# Mutating a minibinder against a HEPN domain protein

The binder covers a mostly helical surface and an adjoining loop on a HEPN domain-containing protein from Bacillota. The structures and binding effects described here are computed predictions rather than measurements.

Target sequence: MVDSKKIEDWFNMAKKDFNGAKILYEHGGDYYLICFHCQQAIEKYLKGYLISKTGVINEGHSLVKLCKEAQKYNENFKNFLKDCALVNSYYIETRYPAEEPLYVEEEEVLECMRITEEIMNFIDKLVQEKN

Starting binder, 70 residues: GKARQRQIDGEADVFLAEMRQVLAYGTRGEKQNAFVDVQYFLAEHEADMSRAKQRETRRVFRALREAIAQ

Predicted complex (target, then binder):
Amino acid sequence: MVDSKKIEDWFNMAKKDFNGAKILYEHGGDYYLICFHCQQAIEKYLKGYLISKTGVINEGHSLVKLCKEAQKYNENFKNFLKDCALVNSYYIETRYPAEEPLYVEEEEVLECMRITEEIMNFIDKLVQEKN
Amino acid sequence: GKARQRQIDGEADVFLAEMRQVLAYGTRGEKQNAFVDVQYFLAEHEADMSRAKQRETRRVFRALREAIAQ
């Protein structure tokens, strides 16, 4: 039996990241940083989900890799791969300063936040159900 | 090591040639799939690539991002 407190800890940390993103958005925070926090929220939710299925922590920061791993346990994760790639791209740009500046528009921020909420809601349903 | 780096740089050359074909001639859907693929490739191999190859791969990643951002 996987420790449910361990799973809940990952979800709670993810919720803190997403709440932080929402607070930053409401106060005119940096758009790039908001998208980074969205990436962190999804990363932690995927990790928590994978612990619930495997009993082990999947390391790494790639949403694409984590989502493909999650797909092994629920086929519907294939529908989030492109969304994960979009949000993950802001994490990649944070780690490797580009020769050209990355410009982030408000529309991109809103899309990242929408994607994040959608994935977190989807995983919440899966953890409550036996799938 | 340097042998592992040369091996992975070689694999990156093949991979990037395919991604550039998708950039030049691919449908929007093919470009979106390539965008997924280049990020997966980075997650698997980046630490083993030379700095020059890392930069080359990131340029292709950014080109794909721009191509699908319309």

Every mutation is in the binder, and each variant is compared with the current lead, the best design so far.

## Glutamine in place of Phe61

Is this variant worth synthesizing for tighter binding? No, it is predicted to bind far worse. On helix 3, Phe61 rests against target Ser89, Ile92 and Glu93. With glutamine the binder cannot be placed reliably, suggesting that this spot needs a hydrophobic side chain.

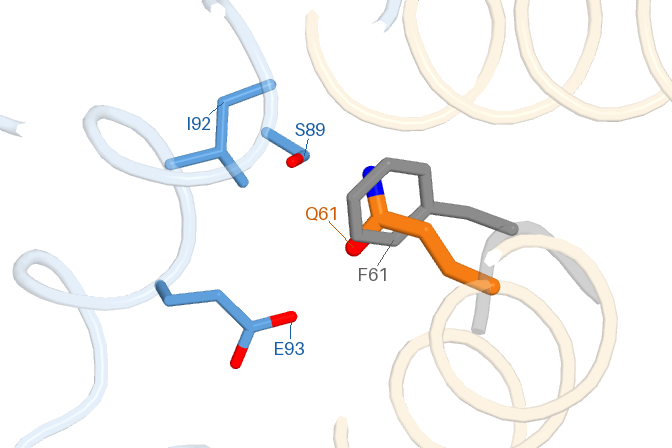
Glutamine (orange) in place of Phe61 (gray), with target Ser89, Ile92 and Glu93 (blue). Throughout, dashed lines are the polar contacts of just the one model drawn; the text goes by what most predictions agree on, which may be fewer bonds.

## Glutamate in place of Gly29

Is binding worse or better with glutamate here? Better, by prediction. Gly29, on helix 2, has no lasting contact, whereas glutamate forms a salt bridge with target Lys82. That charge pairing apparently outweighs contacts lost by binder Phe61 and Arg65. This variant becomes the current lead.

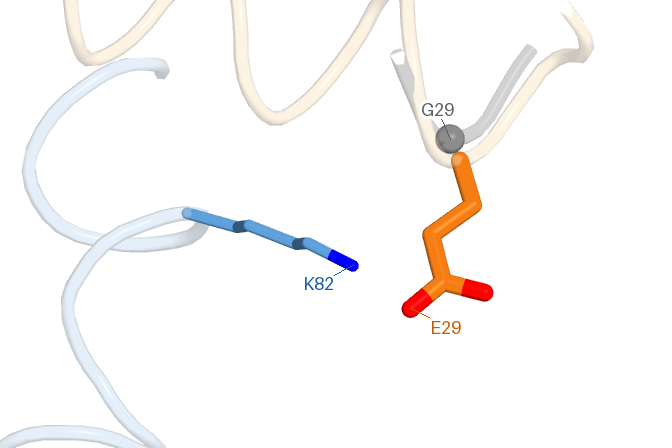
Glutamate in place of Gly29, with target Lys82.

## Asparagine in place of Arg65

Does this mutation hurt binding? Yes, predicted binding weakens. Arg65, on helix 3, forms a salt bridge with target Glu93, while asparagine only grazes target Ser89. Binder Glu46 also loses target Tyr96. Asparagine probably lacks the reach and charge for this acidic area.

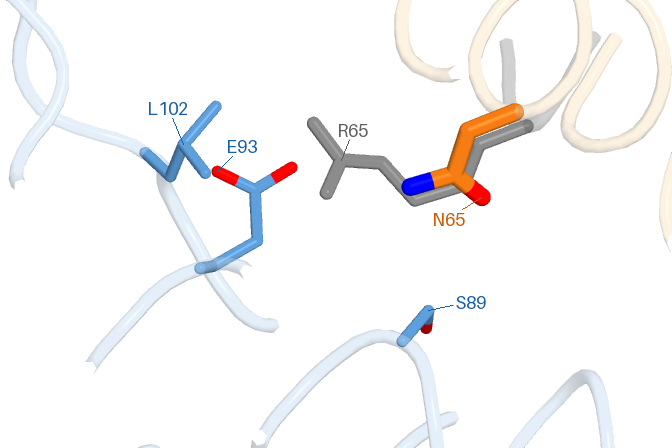
Asparagine in place of Arg65, with target Ser89, Glu93 and Leu102.

## Methionine in place of Arg62

Is this variant worth making? Probably not; predicted binding looks unchanged. Arg62, on helix 3, pairs with target Glu93 and touches Ala98, whereas uncharged methionine merely brushes Glu93. A new salt bridge between binder Glu46 and target Arg95 may compensate.

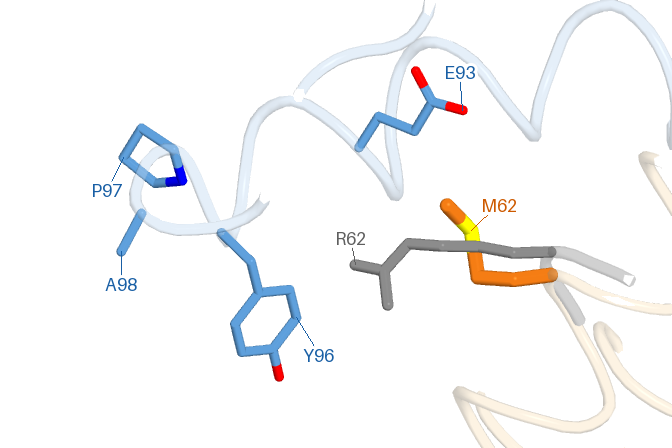
Methionine in place of Arg62, with target Glu93, Tyr96 and Ala98.

## Valine in place of Arg58

Is binding worse or better with valine? Far better, in the model. Both side chains meet target Tyr96 from helix 3, but binder Leu42, Glu46 and Gln54 now gain contacts with target Ile92, Arg95 and Tyr96, respectively, while two helix 2 contacts disappear. A compact hydrophobic residue may let its neighbors settle around the tyrosine ring. This becomes the current lead.

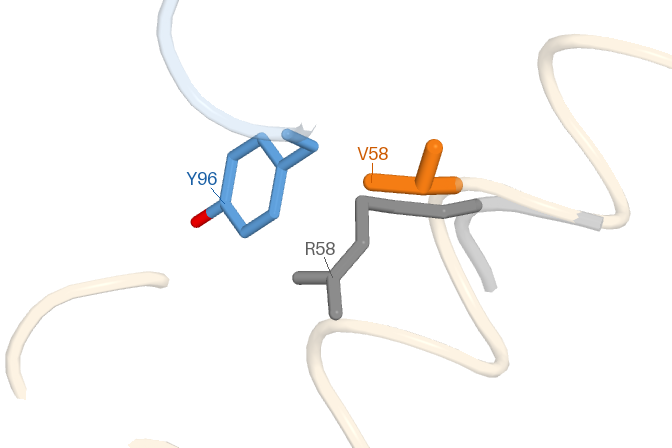
Valine in place of Arg58, with target Tyr96.

## Serine in place of Gly1

Does serine hurt binding? No, computed binding is essentially unchanged. Neither residue holds onto the target from the binder's N-terminal loop.

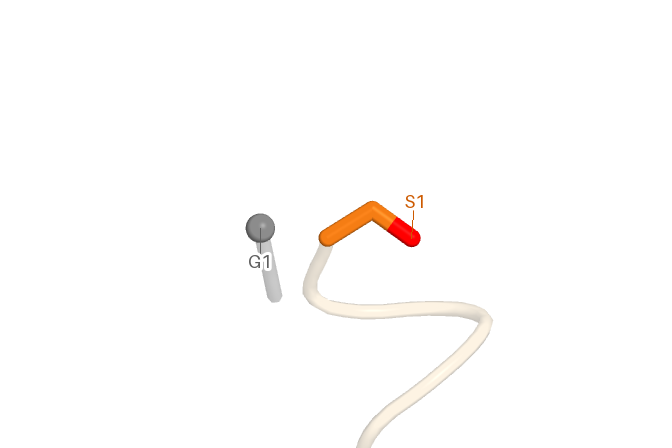
Serine in place of Gly1, with no target residue close enough to show.

## Glutamate in place of Arg55

Is this charge reversal worth synthesizing? Probably not; expected binding stays about level. Neither side chain keeps a target contact from this helix 3 position, which may explain why charge matters little.

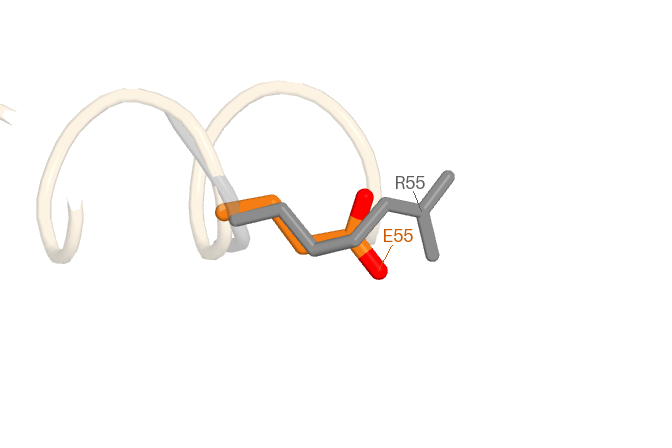
Glutamate in place of Arg55, with no target residue close enough to show.

## Isoleucine in place of Val36, lysine in place of Gln39

Is binding worse or better with both helix 2 mutations? Far worse, by prediction. Val36 touches target Lys82. Gln39 lies against target Val64, Ala85 and Ile92, hydrogen bonding to Asn88 and the Ala85 backbone. The variant finds no dependable bound arrangement. Lysine may fail to replace those bonds, though either mutation could be responsible.

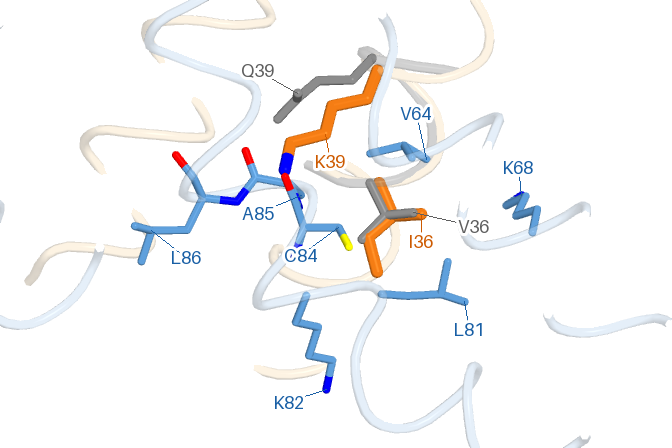
Isoleucine in place of Val36 and lysine in place of Gln39, overlaid on the earlier pose, with target Val64, Lys82 and Ala85.

## Lysine in place of Arg65

Does lysine hurt binding? No, modelled binding hardly moves. In the current lead Arg65 touches target Leu102; lysine instead hydrogen bonds to target Ser89. Unlike asparagine, it stays long and positive, which may suffice.

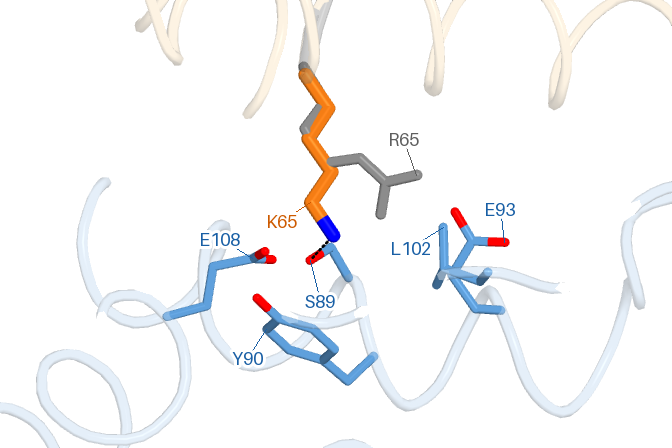
Lysine in place of Arg65, with target Ser89, Leu102 and Glu108.

## Tyrosine in place of Asn33, isoleucine in place of Val58

Is this pair worth making? Probably not; predicted binding is similar. On helix 2, tyrosine leans on target Lys82, which Asn33 only skims, but binder Val36 loses that lysine. Isoleucine, branched like valine, keeps the contact with target Tyr96.

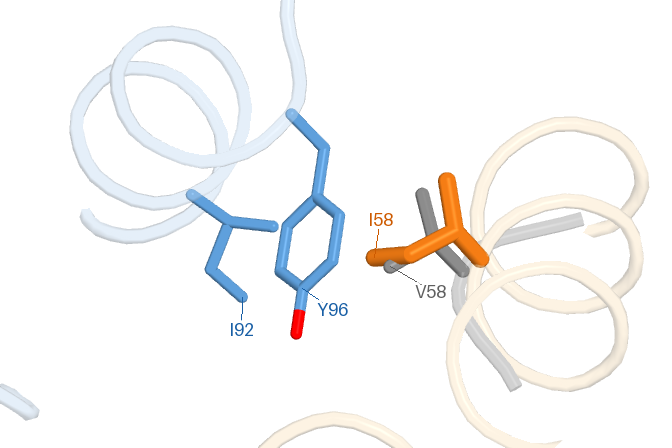
Isoleucine in place of Val58, with target Ile92 and Tyr96.

## Phenylalanine in place of both Gln39 and Leu42

Is binding worse or better with two more rings on helix 2? Far worse, in the model. Both original residues touch target Ile92, and the variant has no trustworthy placement. Crowding or the loss of Gln39's hydrogen bonds could explain this, but neither mutation is tested alone.

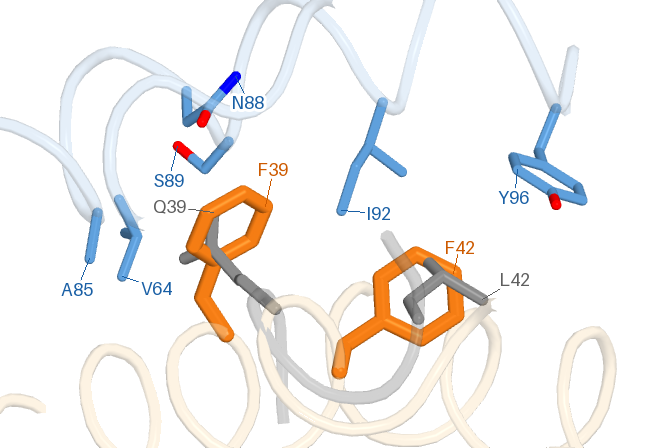
Phenylalanine in place of Gln39 and Leu42, with target Ala85, Asn88 and Ile92.

## Isoleucine in place of Phe61, lysine in place of Arg65

Does this pair hurt binding? No, it is predicted to help. Phe61 touches target Ser89 and Ile92; isoleucine keeps only Ile92, where binder Val58 also takes over from Leu42. Lysine trades arginine's contact with target Leu102 for a hydrogen bond to Ser89 and a salt bridge with Glu108. Since lysine alone changes little, the gain seems to need the smaller isoleucine, by itself or in combination. Both mutations enter the current lead.

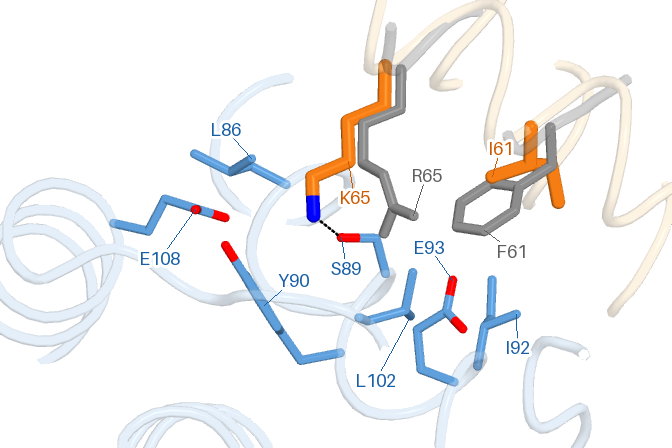
Isoleucine in place of Phe61 and lysine in place of Arg65, with target Ser89, Ile92 and Glu108.

## Valine in place of Gln54, methionine in place of Val58

Is this helix 3 variant worth synthesizing? No, it is expected to bind worse. Both positions still touch target Tyr96, and position 58 retains target Ile92. However, binder Glu46 and Arg62 lose contacts around that tyrosine, despite gains elsewhere. The pair may disturb the fit against the target's loop.

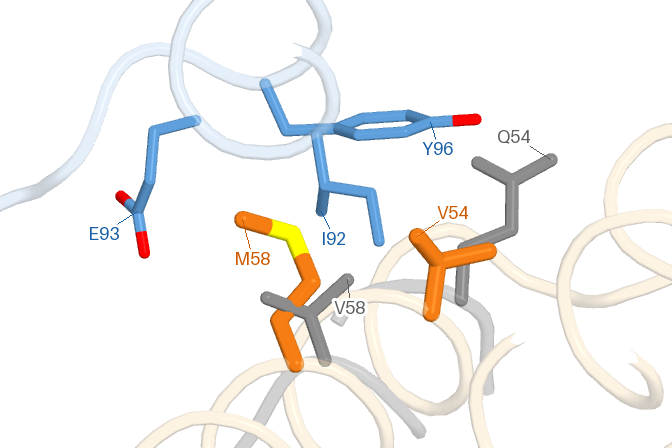
Valine in place of Gln54 and methionine in place of Val58, with target Ile92 and Tyr96.

## Methionine in place of Gln39, isoleucine in place of Glu46

Is binding worse or better with these helix 2 mutations? Far worse, as computed. Methionine touches target Ala85, Asn88 and Ser89 without glutamine's hydrogen bonds. Isoleucine touches target Tyr96 but lacks glutamate's hydrogen bond to it and salt bridge with target Arg95. Binder Val58 also loses its contacts. Nonpolar contact apparently cannot replace these polar bonds, though each mutation's share is unknown.

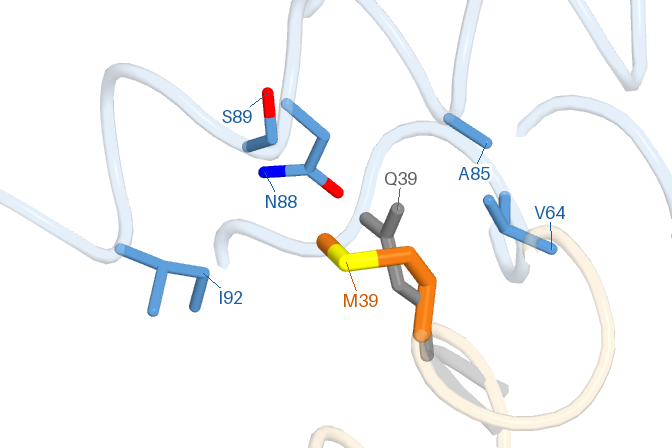
Methionine in place of Gln39, with target Ala85, Asn88 and Ser89.

## Lysine in place of Glu44

Does this reversal on helix 2 hurt binding? No, predicted binding is essentially unchanged. Glu44 forms a salt bridge with target Lys65, while lysine finds no regular partner. The contacts do not explain this tolerance.

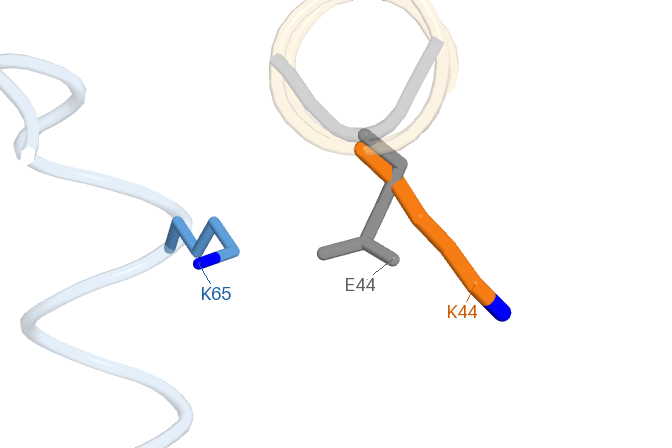
Lysine in place of Glu44, with target Lys65.

## Phenylalanine in place of Arg62

Is this variant worth making? Probably not; modelled binding is about the same. Arginine bonds to target Glu93 and the Tyr96 backbone, whereas phenylalanine lies against target Ile92 and Glu93. That packing, plus a new hydrogen bond from binder Gln54 to target Tyr96, may offset the loss.

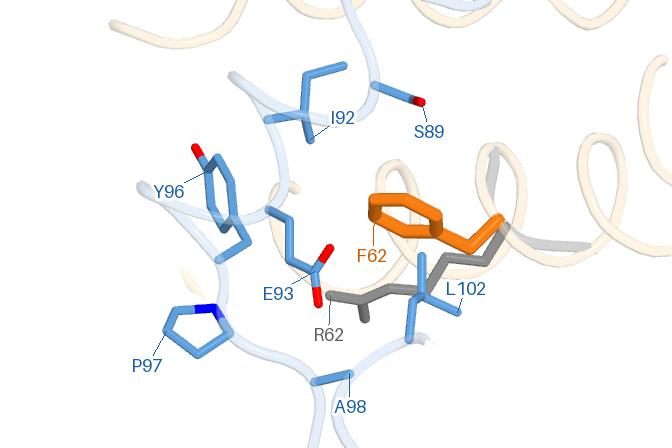
Phenylalanine in place of Arg62, with target Ile92, Glu93 and Tyr96.

## Tyrosine in place of Arg55

Is binding worse or better with tyrosine? Neither, by prediction. Arg55 has no stable contact, while the new tyrosine and binder Arg51 both reach target Tyr96. Binder Glu46 stops resting on that ring, so the changes may cancel.

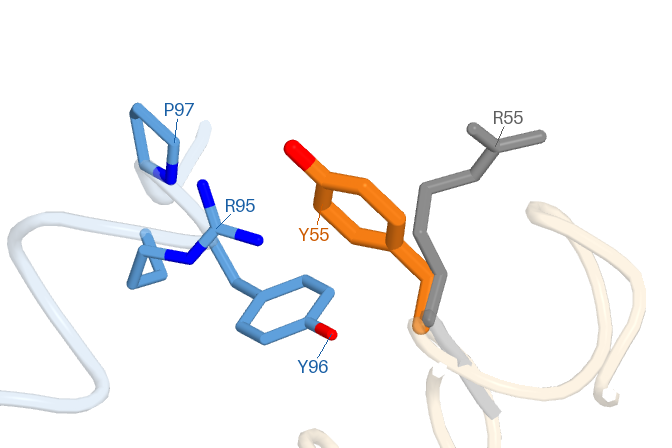
Tyrosine in place of Arg55, with target Arg95, Tyr96 and Pro97.

## What this target wants from a binder

The best design carries Glu29, Val58, Ile61 and Lys65, and is predicted to bind far better than the start, with a confidently modelled interface.

Final sequence: GKARQRQIDGEADVFLAEMRQVLAYGTREEKQNAFVDVQYFLAEHEADMSRAKQRETVRVIRALKEAIAQ

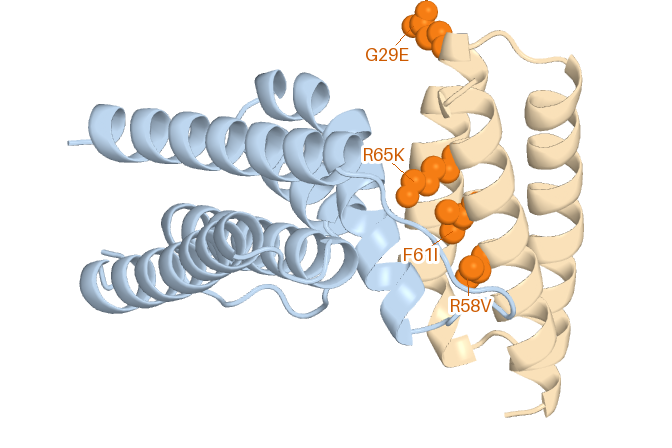
The final complex, with the target pale blue, the binder pale orange and mutated side chains as orange spheres.

On binder helix 2, the predictions favor Gln39 hydrogen bonding to target Ala85 and Asn88, and Glu46 engaging target Arg95 and Tyr96. Binder Phe35, Val36 and Tyr40 supply the surrounding packing. Glutamate is favored at position 29, although its salt bridge is not among the final contacts.

On helix 3, they favor compact, branched hydrophobic residues at 58 and 61, covering target Ile92 and Tyr96, and a long, positive residue at 65 near target Ser89 and Glu108. Binder positions 1, 44, 55 and 62 tolerate the mutations tried.

The predictions argue against polar glutamine at 61, short, neutral asparagine at 65, and valine at 54 paired with methionine at 58. Replacing Gln39 also looks risky: every variant that does so is predicted to bind far worse, although each carries a second mutation.